The target is an ester cyclase from Actinomycetota.

Target sequence: MRASQQKHFGGDHMSDIKALTQSVYGEMSQDGDIDTMVDTYFAEDFVEHEEIPGLEETGRDIPRVMFRMMRGAIPDMRAEVDLLIAEGDKVMAYGAFLGTHSGEFMGMPASGQAVRIPFADILQWRDGKIAGHWGVSDMSSMLAGGA

Starting minibinder sequence: MTAEEEARELVERVRAARSKEELNEIGKAQFALGFRYNRRTGTPLPVGILYDPRLAIMSFDELRAVLLEVAEALLAAVREADAELRRKGRRPPR

Computed backbone of the complex, before any changes:
């Protein structure tokens, strides 16, 4: 009698939050409902650790606003996640957003060009939801010739 | 204080700045005004250039020149956007 033939994928806490992290970036890339995605994956008491000057929203309304703004600028946006590193309750995702800068972004006219926006995000997970975020991105490819 | 008054004050703050630290705070204020105005009205203002990472390595004089251009463009854009909202029967929000 065989003792066991397969390990249970996703049974490890770190493996579970890595898979959830991949799912979030997959759903960011879809034309799906942003409110549903935010309500599914983000904790009600979510904390954004990066300063966003002028942002009046709090909690998980922050990612709601930011995802809408990005989708408006890059309607065909998709995420390419190159690396996930988990430690404790955090997953770091390193990758890039790809698409076409076909919408206006913060007063900059659409460039019409293909864009690549490298990012590094750290997602803090709690009870299957994102409780915190740190991150940086390089939005240089959206800057068509400067001012 | 209205968005136009804030934009006008930002022009003066750029002109009066004495350090890159002051200019960086002005840039944050320019971004905040544009972001808040867009959120309240749906009308984007020209602050996206402030995401250019090359600003961080500019000299004081170069950065001041860029932020002065942004401040003047922001003031002009607020005036035009306010006028357009009024033509559509809308007021600056909330």
């Amino acid at each position: 009698m065989r003792a066991s033939q397969q390990k249970h994928f996703g049974g490890d806490h770190m493996s579970d939050i890595k898979a959830l992290t991949q799912s979030v970036y997959g759903e960011m890339s879809q034309d799906g409902d942003i409110d549903t995605m935010v309500d599914t994956y983000f904790a009600e008491d979510f904390v954004e650790h990066e300063e966003i000057p002028g942002l009046e929203e709090t909690g998980r309304d922050i990612p709601r606003v930011m995802f809408r703004m990005m989708r408006g600028a890059i309607p065909d946006m998709r995420a390419e996640v190159d690396l996930l590193i988990a430690e404790g309750d955090k997953v770091m995702a390193y990758g890039a957003f790809l698409g076409t800068h076909s919408g206006e972004f913060m007063g900059m006219p659409a460039s019409g060009q293909a864009v690549r926006i490298p990012f590094a995000d750290i997602l803090q997970w709690r009870d299957g939801k994102i409780a915190g975020h740190w991150g940086v991105s390089d939005m240089s490819s959206m800057l068509a010739g400067g001012a | 204080m209205t968005a136009e008054e804030e934009a006008r004050e930002l022009v003066e703050r750029v002109r009066a700045a004495r350090s890159k630290e002051e200019l960086n705070e002005i840039g944050k204020a320019q971004f905040a005004l544009g972001f808040r105005y867009n959120r309240r009205t749906g009308t984007p203002l020209p602050v996206g250039i402030l995401y250019d990472p090359r600003l961080a390595i500019m000299s004081f004089d170069e950065l001041r020149a860029v932020l002065l251009e942004v401040a003047e463009a922001l003031l002009a854009a607020v005036r035009e956007a306010d006028a357009e909202l009024r033509r559509k029967g809308r007021r600056p929000p909330r």

Nothing here has been measured: every structure and every effect on binding is a computed prediction.

Round 1 brings Y51L+R91E, a predicted winner for binding. In the binder's loop, Y51 rests against target F105, whereas the smaller L51 only grazes F105, M106 and M139, and binder V47 stops packing against target M106. Position 91 has no stable contact before or after. These contacts do not clearly explain the gain, and neither mutation can be credited alone. Both enter the running best.

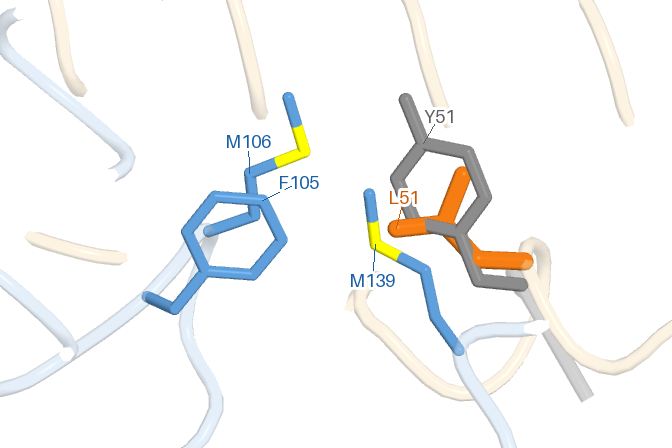
Y51L beside target F105, M106 and M139, with the old side chain gray, the new one orange and target residues blue. Only one of the repeated predictions is pictured each time, with dashes for its possible hydrogen bonds; the discussion ignores those that don't recur across predictions.

Round 2 tries G48V, and the prediction is essentially no change in affinity. Binder G48 makes a backbone hydrogen bond with target M106. Valine gives this up for nonpolar contact with target F105, M106 and M108; meanwhile binder N38 reaches M106 and binder P44 leaves target E104. The gains and losses may cancel, and glycine stays.

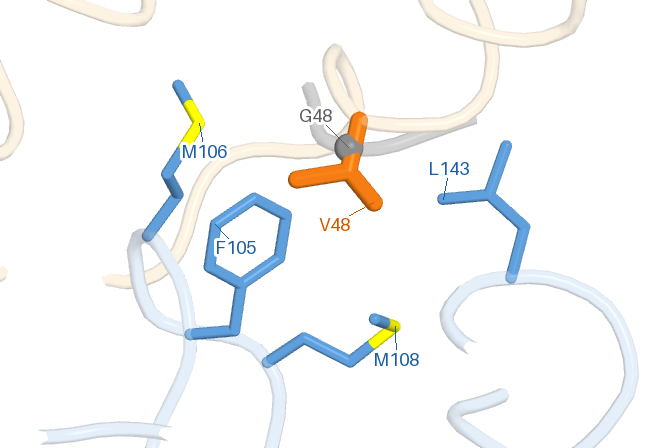
G48V with target F105, M106, M108 and L143.

In round 3, F35V+G48L is expected to leave the binder holding less tightly. F35, on the binder's second helix, spans target G54, L55, M69 and M106, but the short valine reaches neither methionine. L48 lies against target F105 and M108 without glycine's backbone bond. Either loss could be responsible, and the pair is dropped.

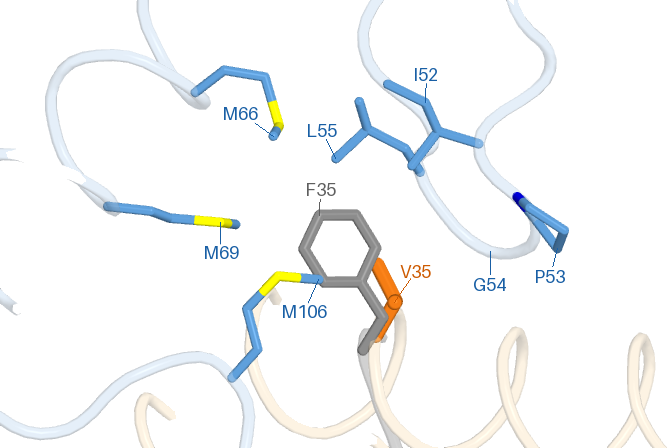
F35V with target I52 to L55, M66, M69 and M106.

With F35M in round 4, predicted engagement with the target intensifies. Methionine keeps target G54, L55 and M69 while releasing M106, and binder R39 now touches L55 too. A flexible, unbranched chain plausibly fits this nonpolar patch better than a rigid ring, while retaining the reach that valine lacks. F35M joins the running best.

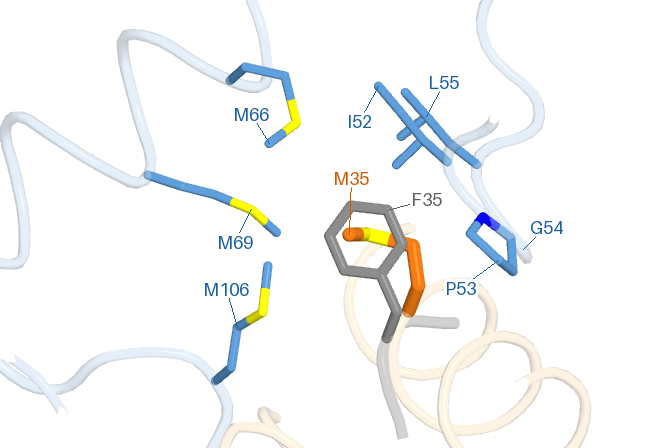
F35M with target I52 to L55, M66, M69 and M106.

Round 5 grafts R40Y onto the running best and greatly loosens its predicted grip. Binder R40 forms a salt bridge with target E56, which neutral tyrosine cannot reproduce, and the variant has no reliable placement on the target. Since the mutation comes alone, that charge pair appears important. R40 stays.

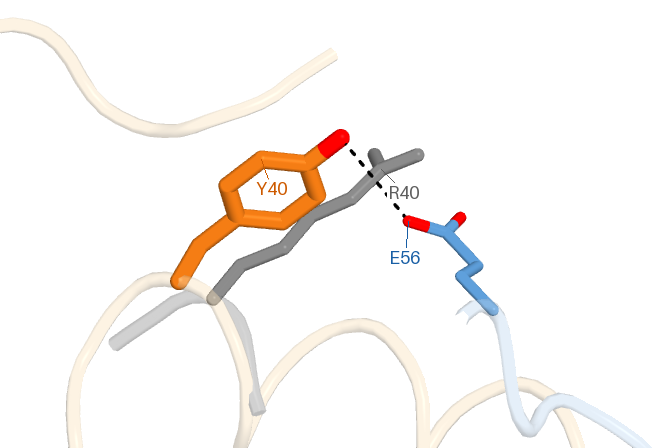
R40Y beside target E56.

Round 6 brings F31Y+R40D, a heavy loser for predicted binding. Binder F31 lies against target P53 and M106, nonpolar neighbors that offer little to an added hydroxyl. Aspartate at 40 would face target E56 with a like charge. Either could hurt, but no dependable model of the complex emerges, and both are discarded.

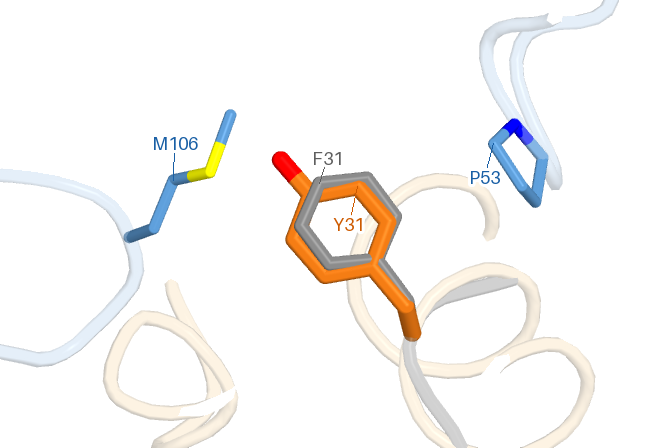
F31Y overlaid on the earlier design's pose, with target P53 and M106.

For G48I in round 7, the prediction is a large loss of affinity. Isoleucine touches target F105, M108 and L143 but forfeits the backbone bond to M106. Other contacts shift too: binder M35 trades target L55 for M106, and binder R39 leaves target V65. Valine loses the same bond without penalty, albeit alongside F35, so the trouble may be extra bulk displacing the binder. The running best is unchanged.

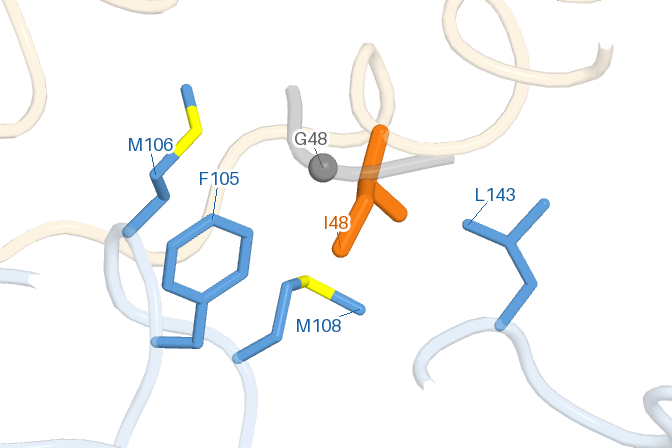
G48I with target F105, M106, M108 and L143.

In round 8, F31H+R36E is expected to leave the binder far less tightly bound. Histidine is smaller and more polar than the phenylalanine covering target P53 and M106. Binder R36 rests against target E56, where a glutamate could be repelled. The variant's position is too uncertain to confirm either explanation, and it is set aside.

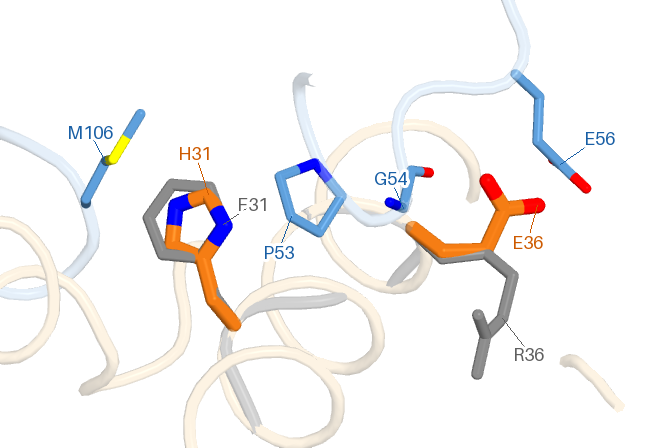
F31H+R36E overlaid on the earlier design's pose, with target P53, G54, E56 and M106.

With G48A+I49R in round 9, modelled engagement strengthens. A48 preserves the backbone bond to target M106 and adds packing against M106 and M108. Binder position 49 remains peripheral, brushing target M108 as isoleucine and L143 as arginine. A methyl group that adds contact without costing the bond is an attractive explanation, although arginine's share cannot be separated. Both mutations are carried forward.

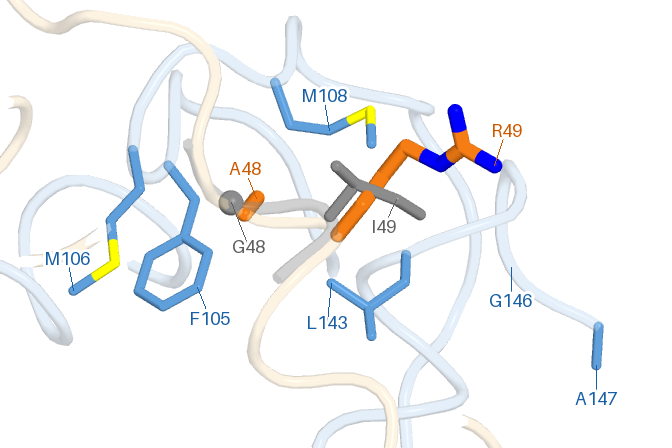
G48A+I49R with target F105, M106, M108, L143, G146 and A147.

Adding K28R+R39Y in round 10 loosens the computed grip. R28 keeps lysine's salt bridge with target E51 and also touches P53. Y39 lies against target E56 and E57, but lacks arginine's salt bridge to E57 and its packing with L55 and V65. Binder M35 also leaves L55. Losing R39's combination of charge and reach is a likely, though unisolated, cause. Neither mutation is kept.

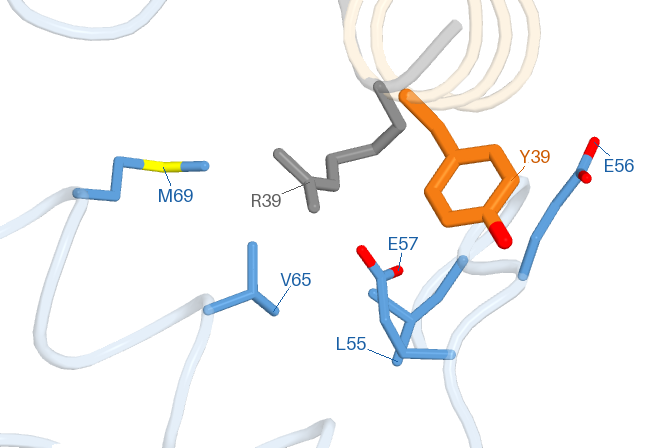
R39Y with target L55, E56, E57, V65 and M69.

Round 11 offers P46F+A48Q, a predicted loser by a wide margin. Binder P46 only skims target M106 and G107, but its ring may shape the loop for backbone bonding. Glutamine puts a long polar chain where A48 meets target M106 and M108. With no trustworthy bound arrangement, these remain conjectures, and the running best stands.

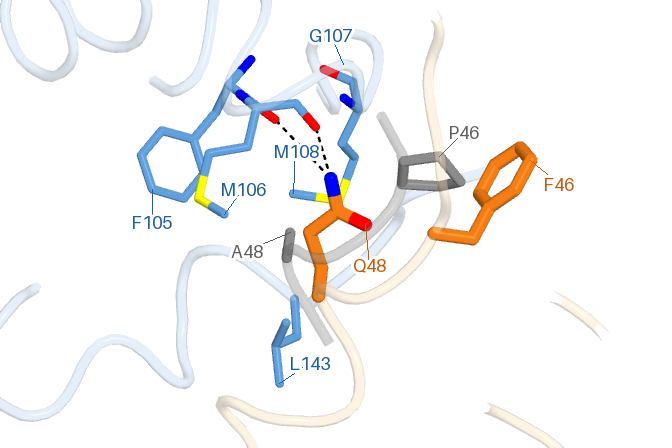
P46F+A48Q with target F105 to M108 and L143.

For F31Y+A32H in round 12, computed affinity falls sharply. Binder F31 and A32 both press against target P53. The mutations add polarity to both positions and considerable bulk at 32, which may spoil a close fit around the proline. The new contacts cannot be reliably assigned, and the pair is rejected.

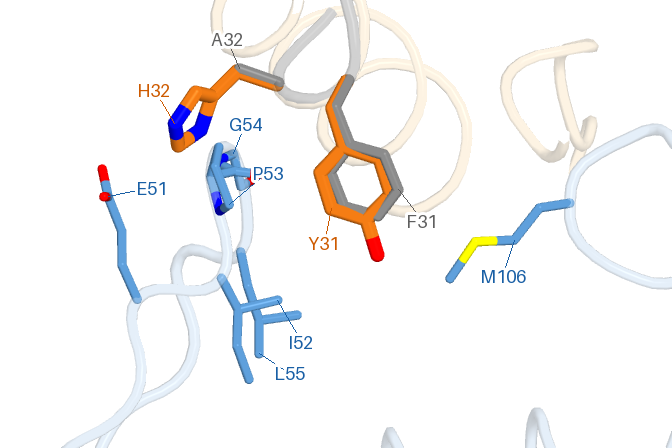
F31Y+A32H overlaid on the earlier design's pose, with target E51 to L55 and M106.

In round 13, M35K is predicted to leave binding much weaker. Lysine is long and flexible like methionine, but would bring a charge to the patch formed by target G54, L55 and M69. The variant finds no convincing seat, perhaps because stripping water from that charge is costly. M35 stays.

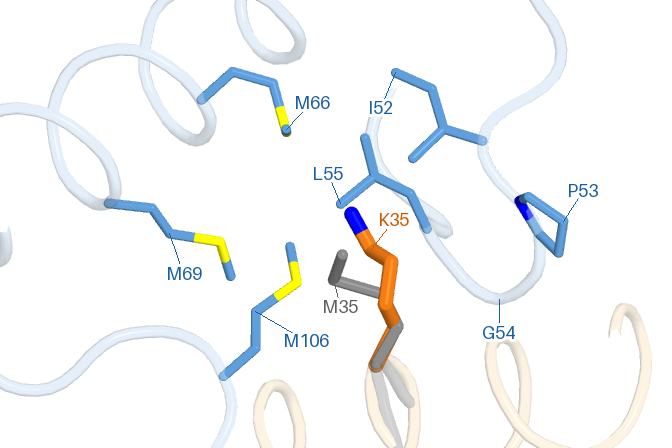
M35K overlaid on the earlier design's pose, with target I52 to L55, M66, M69 and M106.

With K28R+A48Q in round 14, predicted engagement fades severely. This time R28 touches target P53 without bridging to E51. Q48 retains only target M108, and both it and binder V47 lose their backbone bonds to M106. A new hydrogen bond from binder N38 to target E104 apparently cannot compensate. Because R28 keeps the bridge in round 10, glutamine is the stronger suspect, but both are dropped.

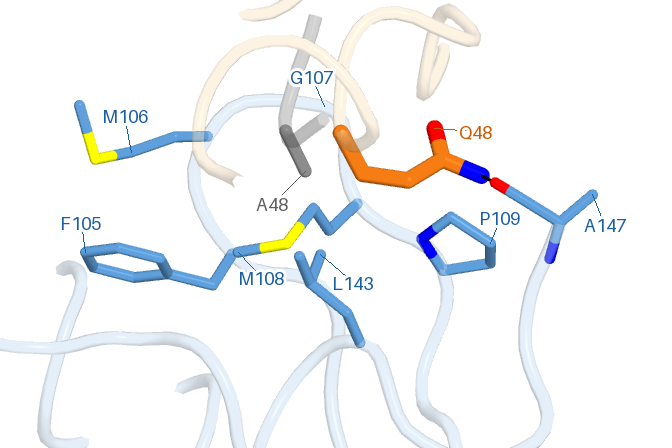
A48Q with target F105 to P109, L143 and A147.

Grafting R36N+R40P onto the running best in round 15 greatly weakens its modelled grip. Both binder arginines that meet target E56 disappear, and proline may also distort the second helix. No credible complex is available to distinguish these effects, and the arginines are retained.

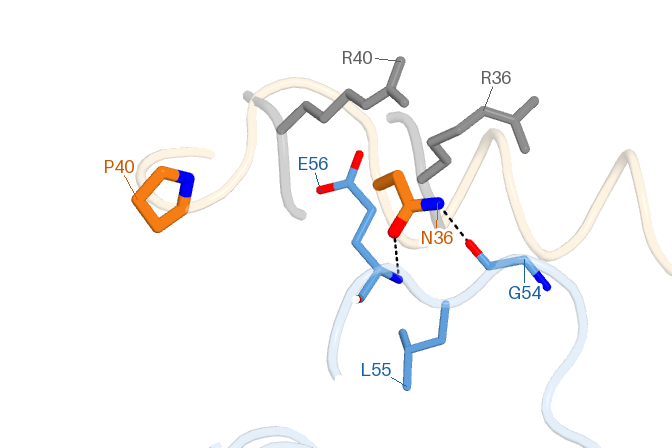
R36N+R40P with target G54, L55 and E56.

Round 16 brings R39M+A48L, a decisive loser for predicted binding. Methionine might mimic binder R39's packing against target L55 and V65, but not its salt bridge with E57. Leucine at 48 may cost the backbone bond to target M106, as in round 3. The bound geometry is unresolved, and neither mutation is adopted.

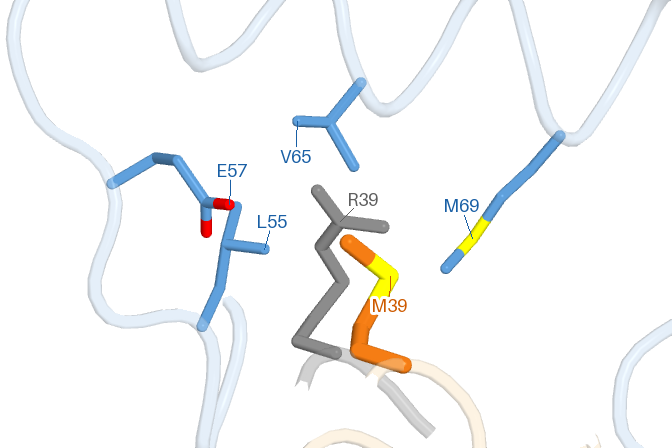
R39M overlaid on the earlier design's pose, with target L55, E57, V65 and M69.

The best design overall is that of round 9, carrying F35M+G48A+I49R+Y51L+R91E. It is predicted to bind far better than the starting design, and its interface is modelled with confidence.

Final sequence: MTAEEEARELVERVRAARSKEELNEIGKAQFALGMRYNRRTGTPLPVARLLDPRLAIMSFDELRAVLLEVAEALLAAVREADAELRRKGREPPR

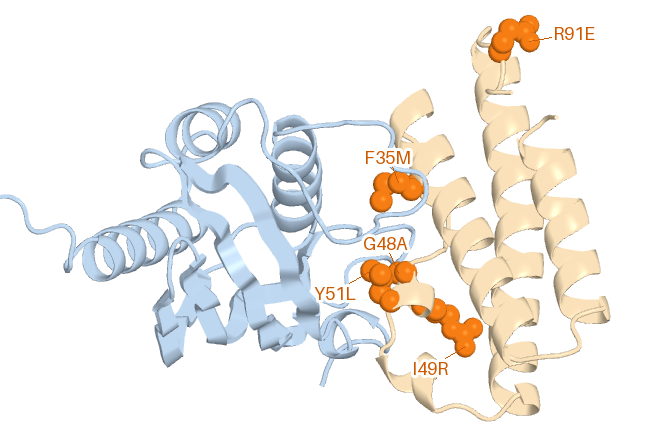
The whole final complex, with the target pale blue, the binder pale orange and side chains that differ from the start as orange spheres.

The predictions favor a binder whose second helix combines positive charge with nonpolar packing. Binder K28, R39 and R40 pair with target E51, E57 and E56 respectively, while R36 also leans on E56; the case for R40 is the most direct. Binder F31 and the small A32 cover target P53, and position 35 does best with a long, flexible, uncharged side chain reaching target G54, L55 and M69.

In the binder's loop, the favored arrangement has V47 and A48 bonding through their backbones to target M106, with L51 against target F105, M106 and M139. Binder P44 and D52 add contacts with target E104 and L143 respectively. The clearest things to avoid are lysine at 35, tyrosine at 40 and isoleucine at 48. Paired mutations also argue, less directly, against other large residues at 48, added polarity at 31, bulk at 32, and removing the arginines at 36 and 39.